# Shaping a minibinder against a Propionibacteriaceae phosphodiesterase

The target is a phosphodiesterase from Propionibacteriaceae: MSQSANFNSTLPAELVQEIQTCGFYPSLVAETVEMGLGGREVLDYLVQHEATFAGRELHRHITVLVRTSRLLVICHVDEGEGGRPEALSTVEAVALRSVDSVVVTRALSDPEKLDSLSEAWVSIVWGAARRLDLGPAACEDPTCEADHGYTGVVQPDDITVRMSSQVDGDNTRRLVAFGLRLQGAVG

The starting minibinder is: GDKLRLEVLKIIKPKGNDRFYADILFIQEGIEISTTINLYKNKYGDNIIRPFKPSDILFEHVRRAMPVIKEIVKKNPGNDHPIIAEID

Folding the sequences together gives this model.
């Protein structure tokens, strides 16, 4: 009657399996993805796990990217600090129409052998300004009157996923393919 | 408590000094686990580590050993032979 997975999921079986294989709060990761999907169909996905190291602490992080017909859903589940079993679950849904660029970069260990992929990364940039760093405006005309207000730097949002064949094996090729399919979907 | 042996089999530092790869072997009670780790800093300055297909046991070994691994890599730009350490 019940499925062998410990979480109810409408996600593709292969995605569920990748989440479970990461071995880090798989029910929370799957729920985070489902929250972002809102019942929409999964057309593509990519799973990456990594860790950060500070002092004597190692913290695990899982990122799941999911593409629907209209959205790129970006999910993060991050291990809490201080050795506590806390976790942070973050979901962002980005309209594909709002994506400014998708850059797929490959490093080839032998440029004469097109299957010599050694590293790859996909950089996705979207949105209008998310953060302004404001400071007093300077006036170039010393006779100018009053308050010029503030100036700031507009910074778009981005995410970069990087893999290497030495560490990630065949997943590096999968990252390239995901990026290329995403380029087609936004364009 | 339990003894954990670390062997750093190979240190690889690609061009640029912000990352490295290390082939490492953990030995505990006769059980061997090997992996390749990549350590680098992201654009925010965070130290990122990526073991291939990790398990809970591997993550625990890496957590215990990482300070020693970082010192070994810092002091050795490459290696001709495995560098061995005991992790308390």
């Amino acid at each position: 009657m019940s499925q062998s997975a410990n979480f109810n999921s409408t996600l593709p079986a292969e995605l569920v399996q990748e989440i479970q294989t990461c071995g880090f709060y798989p029910s929370l990761v799957a729920e985070t993805v489902e929250m972002g999907l809102g019942g929409r169909e999964v057309l593509d996905y990519l799973v990456q796990h990594e860790a950060t190291f500070a002092g004597r602490e190692l913290h695990r992080h899982i990122t799941v990217l999911v593409r629907t017909s209209r959205l790129l859903v970006i999910c993060h589940v991050d291990e809490g600090e201080g050795g506590r079993p806390e976790a942070l679950s973050t979901v962002e849904a980005v309209a594909l129409r709002s994506v400014d660029s998708v850059v797929v970069t490959r490093a080839l260990s032998d440029p004469e052998k097109l299957d010599s992929l050694s590293e790859a990364w996909v950089s996705i940039v979207w949105g209008a300004a998310r953060r302004l760093d404001l400071g007093p405006a300077a006036c170039e005309d010393p006779t100018c009157e009053a308050d010029h207000g503030y100036t700031g730097v507009v910074q778009p949002d981005d995410i970069t996923v990087r893999m290497s064949s030495q560490v990630d094996g065949d997943n590096t090729r999968r990252l390239v393919a995901f990026g290329l399919r995403l380029q087609g979907a936004v364009g | 408590g339990d003894k954990l042996r670390l062997e750093v089999l190979k240190i690889i530092k690609p061009k640029g000094n912000d990352r490295f790869y290390a082939d490492i072997l953990f030995i505990q009670e006769g059980i061997e686990i090997s992996t390749t780790i990549n350590l680098y800093k992201n654009k925010y300055g965070d130290n990122i580590i990526r073991p291939f297909k990790p398990s809970d046991i591997l993550f625990e070994h890496v957590r215990r050993a990482m300070p020693v691994i970082k010192e070994i890599v810092k002091k050795n730009p490459g290696n001709d032979h495995p560098i061995i350490a005991e992790i308390d």

All structures and changes in binding described here are computed predictions, not laboratory measurements.

## The binder's helix and loops

The first design changes phenylalanine 59 to tyrosine in the binder's helix. The starting binder cannot be placed reliably on the target, so Phe59 has no contacts to read. The modelled interface deteriorates. Placement stays uncertain, leaving no structural explanation for the cost of the added hydroxyl.

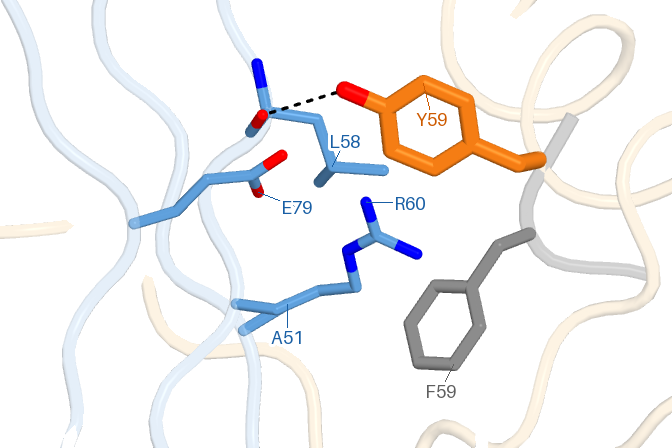
Binder phenylalanine 59 to tyrosine, with the old side chain in gray, the new one in orange, and target Ala51, Leu58, Arg60 and Glu79 in blue. Here and below, any dashes link polar atoms that lie close in one sampled model; only those that persist from model to model count as bonds in the text.

Again from the start, lysine 43 to glutamate reverses a charge in a binder loop whose partners are likewise undefined. This is predicted to diminish binding. No dependable pose emerges to say why, and the starting sequence remains the current lead.

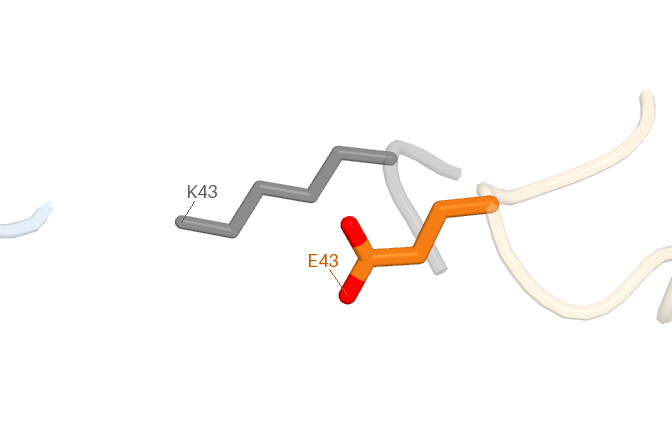
Binder lysine 43 to glutamate, with the old binder laid onto the new pose and no target residue near enough to draw.

Arginine 19 to threonine shortens another binder loop residue with no assignable contacts. The modelled interface improves, and this design becomes the current lead. Thr19 only grazes target Arg162, so the gain may come from removing a long, positive side chain near another positive charge.

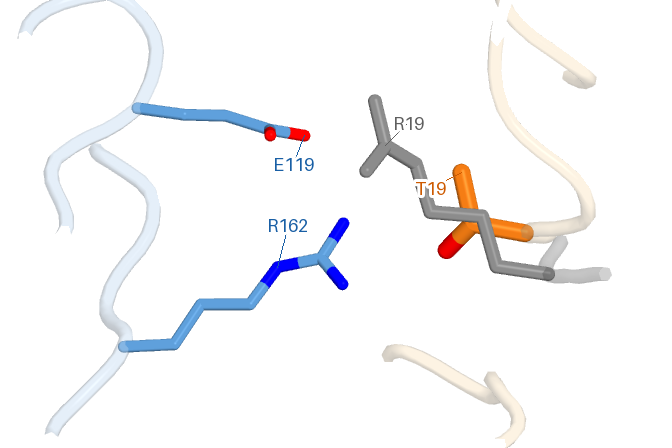
Binder arginine 19 to threonine, with target Glu119 and Arg162.

## The paired strand and its flanks

The next design combines isoleucine 49 to valine with aspartate 56 to asparagine. Binder Ile49, in a strand, forms a backbone hydrogen bond with target Ala51 and rests against target Phe53, while binder Asp56, in the helix, makes a salt bridge to target Arg60. The pair is predicted to boost binding greatly, and both mutations are carried forward.

Val49 keeps the same contacts, and Asn56 hydrogen-bonds to target Arg60 and the backbone of target Gly23. Elsewhere a few contacts go and others appear, including a hydrogen bond from binder Tyr21 to target Ser164. An amide can both donate and accept hydrogen bonds, which may suit this spot, but neither mutation can be credited alone.

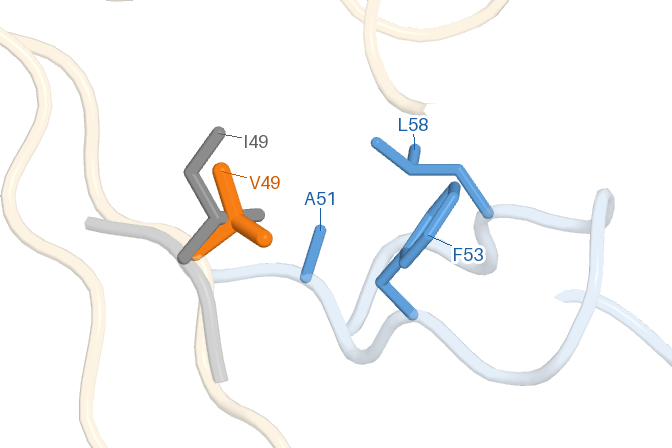
Binder isoleucine 49 to valine, with target Ala51, Phe53 and Leu58.

Asparagine 56 to tyrosine puts a ring where the binder's amide links target Gly23 and Arg60. The modelled interface deteriorates, so asparagine stays. Tyr56 merely brushes both partners, probably because its hydroxyl lies too far out to reproduce those hydrogen bonds.

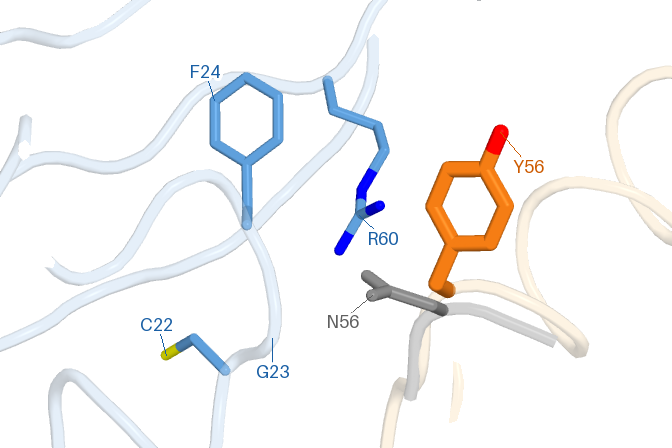
Binder asparagine 56 to tyrosine, with target Cys22, Gly23, Phe24 and Arg60.

Further along the binder's helix comes arginine 63 to phenylalanine. Arg63 lies against target Leu58, hydrogen-bonds to its backbone and forms a salt bridge with target Glu79. Predicted binding diminishes sharply, and the binder can no longer be placed with confidence. A phenyl ring can make neither polar interaction, which is the likely reason.

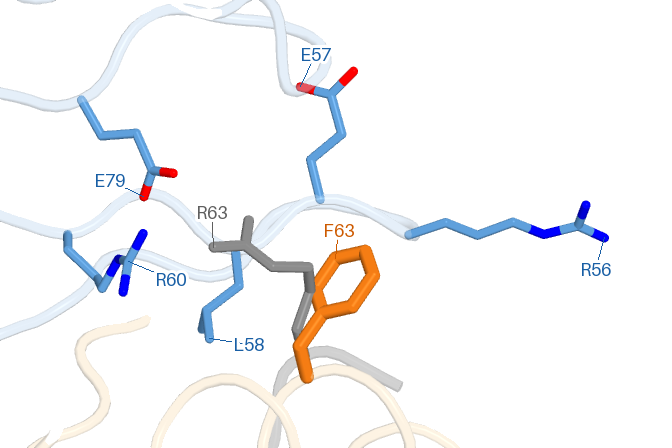
Binder arginine 63 to phenylalanine, with target Arg56, Leu58, Arg60 and Glu79.

Tyrosine 21 to arginine alters the binder's second strand. Tyr21 hydrogen-bonds to target Glu119 and Ser164 and nestles against target Ser164, Gln166 and Val167. The modelled interface deteriorates badly, leaving no reliable pose. Arginine could in principle pair with the glutamate, so I infer that the flat ring and precisely placed hydroxyl matter more than charge.

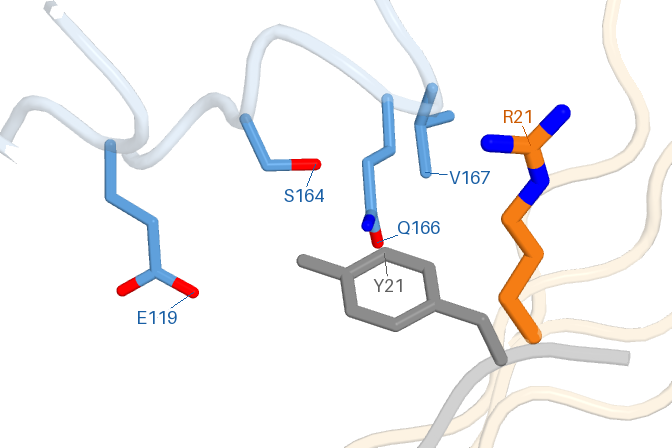
Binder tyrosine 21 to arginine, with target Glu119, Ser164, Gln166 and Val167.

Valine 49 to tyrosine enlarges the binder residue that pairs with target Ala51 and touches target Phe53. This is predicted to diminish binding severely. The pose becomes uncertain. Isoleucine and valine both support the strand pairing, and a bulky ring perhaps crowds it.

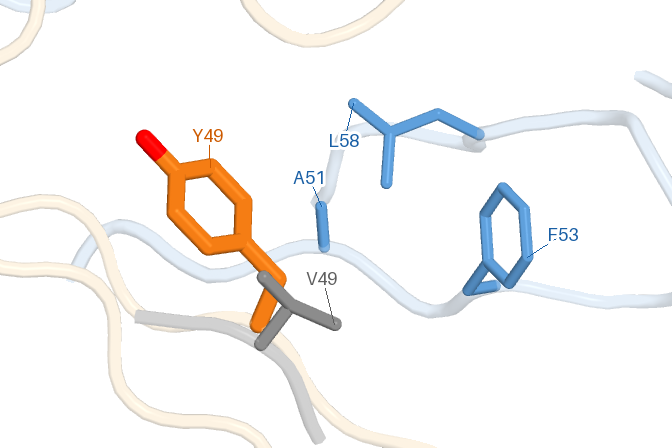
Binder valine 49 to tyrosine, with target Ala51, Phe53 and Leu58.

Phenylalanine 59 to glutamine removes a binder ring that, in the current lead, sits against target His49, Ala51 and Arg60. A large deterioration of the modelled interface follows, and the current lead stands. The placement is again unreliable, presumably because a flexible, polar side chain cannot supply the ring's broad nonpolar surface.

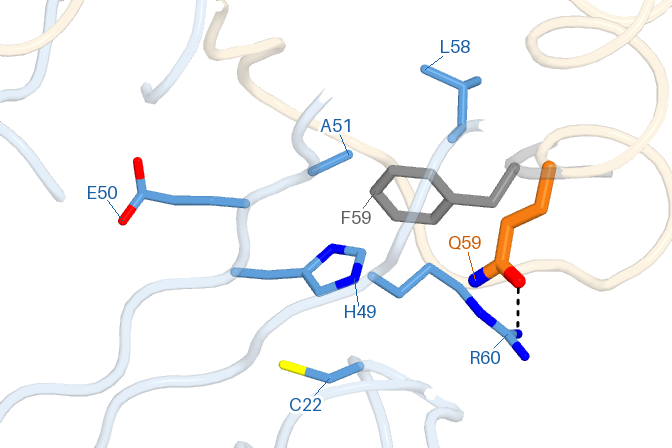
Binder phenylalanine 59 to glutamine, with target His49, Ala51, Leu58 and Arg60.

## Target Val167 and the face of the binder's helix

Phenylalanine 52 to lysine changes a residue of the binder's paired strand that leans on target Val167. The modelled interface improves, and lysine joins the current lead. Lys52 still touches that valine, and binder Val49 now also presses against target Ala51. Lysine's hydrocarbon stem may provide enough contact while its charged tip suits the solvent.

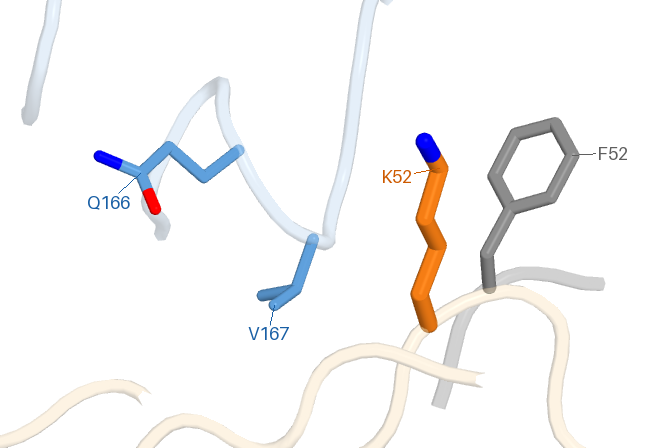
Binder phenylalanine 52 to lysine, with target Gln166 and Val167.

Asparagine 56 to valine puts a small nonpolar group where the binder hydrogen-bonds to target Gly23 and Arg60. Binding is predicted to diminish, and the mutation is dropped. Val56 hardly reaches either partner. Since large and small replacements both fall short, the missing hydrogen bonds seem a likelier cause than size alone.

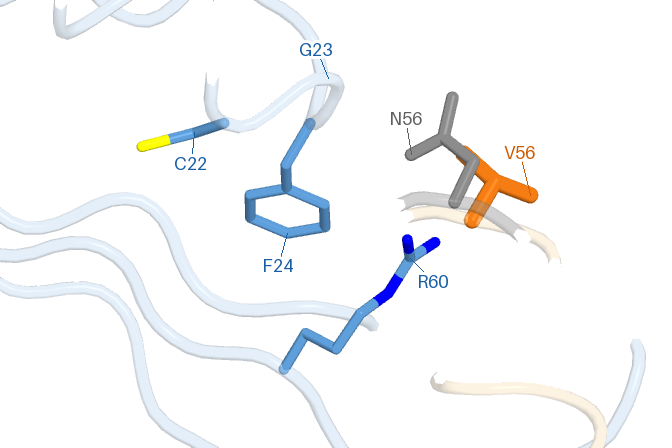
Binder asparagine 56 to valine, with target Cys22, Gly23, Phe24 and Arg60.

Lysine 43 to glutamate now comes together with phenylalanine 59 to leucine. Binder Lys43 forms a salt bridge with target Asp158, and binder Phe59 covers target His49, Ala51 and Arg60. The modelled interface deteriorates steeply, and neither mutation is kept.

Glu43 finds no stable partner, and neighbouring binder Tyr44 loses its hydrogen bond to target Asp158. Leu59 touches target Ala51, Phe53, Leu58 and Arg60 but not His49. Charge repulsion and loss of the ring could both contribute, though their shares cannot be separated.

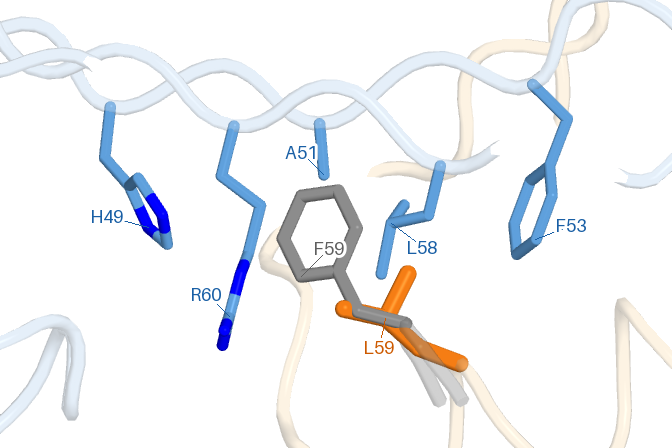
Binder phenylalanine 59 to leucine, with target His49, Ala51, Phe53, Leu58 and Arg60.

Valine 62 to leucine lengthens a binder helix residue that contacts target Leu58. This is predicted to boost binding, making it the current lead. Leu62 itself only skims that partner, but binder Leu39, Asn47 and Val49 now gather against target Phe53. Some contacts go, including a salt bridge from binder Arg50 to target Glu50. The benefit looks indirect, perhaps a repacking around the target's ring.

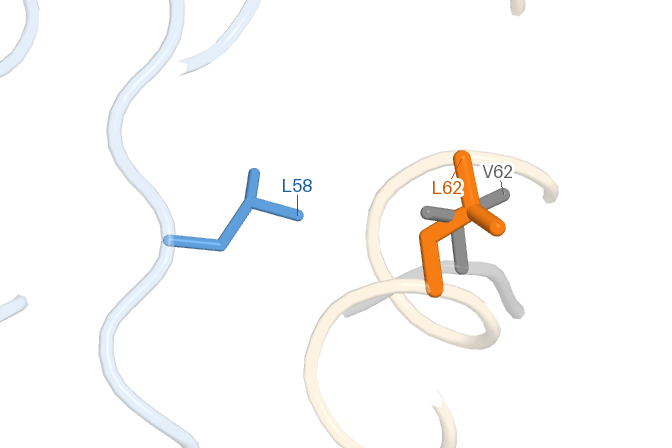
Binder valine 62 to leucine, with target Leu58.

## Polar contacts across the interface

Asparagine 47 to aspartate adds a charge where the binder's strand pairs with the backbone of target Phe53 and rests against that residue. The modelled interface is essentially unchanged, and asparagine is retained. Asp47 keeps both contacts, as one might expect when the hydrogen bond belongs to the main chain.

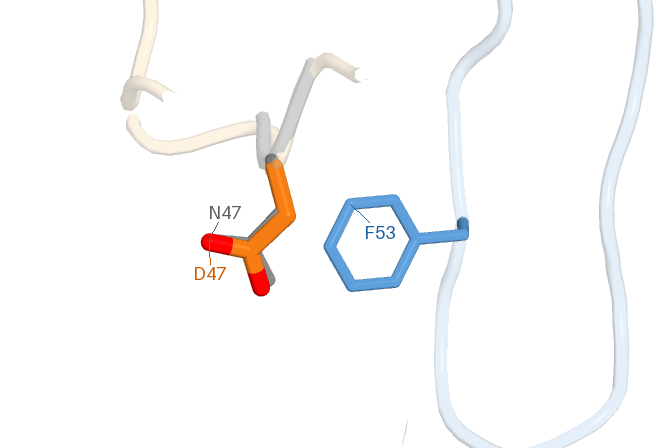
Binder asparagine 47 to aspartate, with target Phe53.

Asparagine 17 to tyrosine enlarges a binder loop residue that hydrogen-bonds to target Glu119. Predicted binding holds about level, so the current lead stays. Tyr17 keeps that bond and lies against target Ala107 and Glu119, but binder Tyr21 loses its bond to target Ser164 and binder Asn38 leaves target Val167. Gains and losses plausibly cancel.

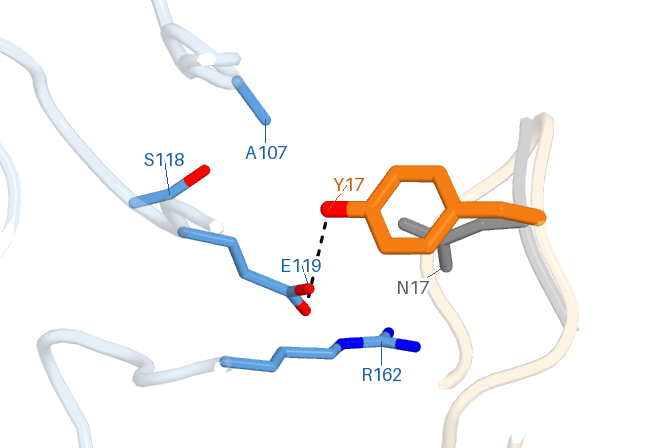
Binder asparagine 17 to tyrosine, with target Ala107, Ser118, Glu119 and Arg162.

Another design joins lysine 52 to valine with arginine 63 to tyrosine. Binder Lys52 touches target Val167, while binder Arg63 holds target Leu58 and Glu79. Together the mutations are predicted to diminish binding greatly, and both are set aside.

Val52 preserves its contact. Tyr63 still meets target Leu58 but lacks the backbone hydrogen bond and the salt bridge, and the binder's packing around target Phe53 loosens. The earlier phenylalanine result points toward position 63, although this design does not isolate it.

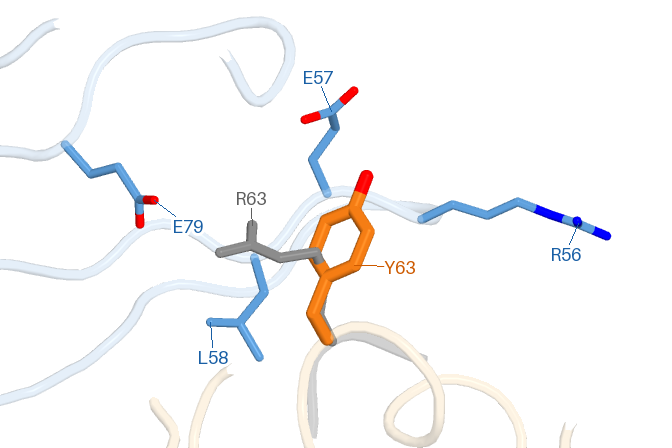
Binder arginine 63 to tyrosine, with target Arg56, Glu57, Leu58 and Glu79.

Tyrosine 44 to lysine places a positive charge where a binder loop hydrogen-bonds to target Asp158. The modelled interface scarcely changes, and tyrosine stays. Lys44 makes no lasting contact, and binder Lys43 loses its salt bridge too, suggesting that these links to the aspartate contribute little.

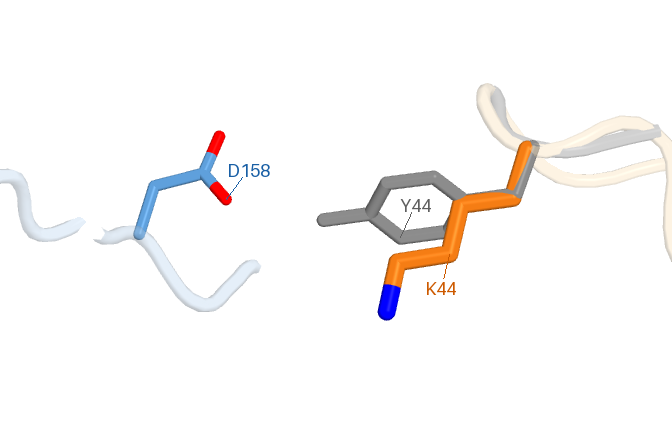
Binder tyrosine 44 to lysine, with target Asp158.

Isoleucine 48 to lysine alters a residue of the binder's paired strand that lies against target Glu50. The modelled interface deteriorates. Yet Lys48 keeps that contact, reaches target Thr52 and forms a salt bridge with target Glu50, which also gains bonds from binder Tyr40 and Arg50. The contacts do not explain the result, though isoleucine's preference for strands may matter.

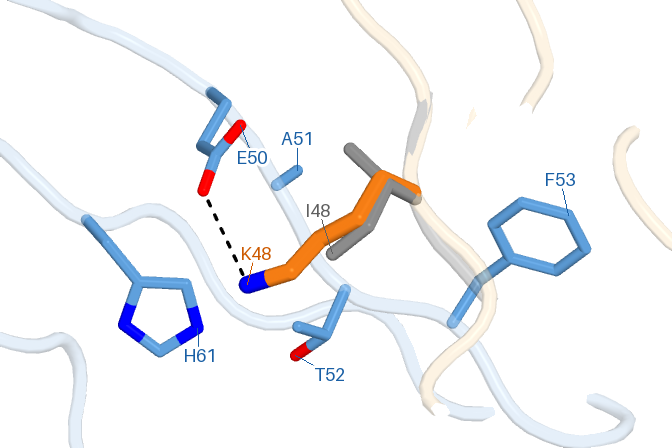
Binder isoleucine 48 to lysine, with target Glu50, Ala51, Thr52, Phe53 and His61.

## The interface as a whole

The best design carries arginine 19 to threonine, isoleucine 49 to valine, phenylalanine 52 to lysine, aspartate 56 to asparagine and valine 62 to leucine. Its modelled interface is confidently placed and greatly improved over the start.

Its sequence is: GDKLRLEVLKIIKPKGNDTFYADILFIQEGIEISTTINLYKNKYGDNIVRPKKPSNILFEHLRRAMPVIKEIVKKNPGNDHPIIAEID

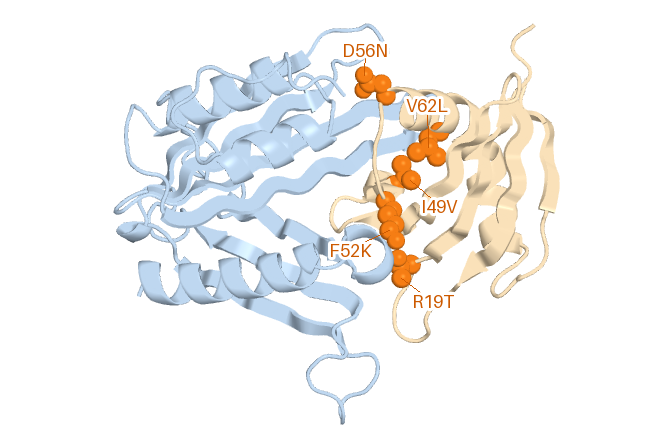
The final complex, with the target in pale blue, the binder in pale orange and the side chains that differ from the start as orange spheres.

The predictions favor a binder strand whose positions 47 and 49 pair with the backbone of target Phe53 and Ala51, with branched nonpolar side chains at binder positions 48 and 49. On the binder's helix, they favor asparagine at 56 for target Arg60, phenylalanine at 59 over target His49 and Ala51, and arginine at 63 for target Leu58 and Glu79. Binder Tyr21 appears to anchor another patch, at target Glu119, Ser164 and Val167. In supporting roles, the binder fares better with threonine at 19, lysine at 52 and leucine at 62, while positions 17, 44 and 47 each tolerate the one alternative tried.

The predictions argue against aromatic rings at binder positions 49, 56 and 63, against replacing the rings at 21 and 59, and against glutamate at 43. They also disfavor lysine at 48, where extra salt bridges come with a poorer modelled interface.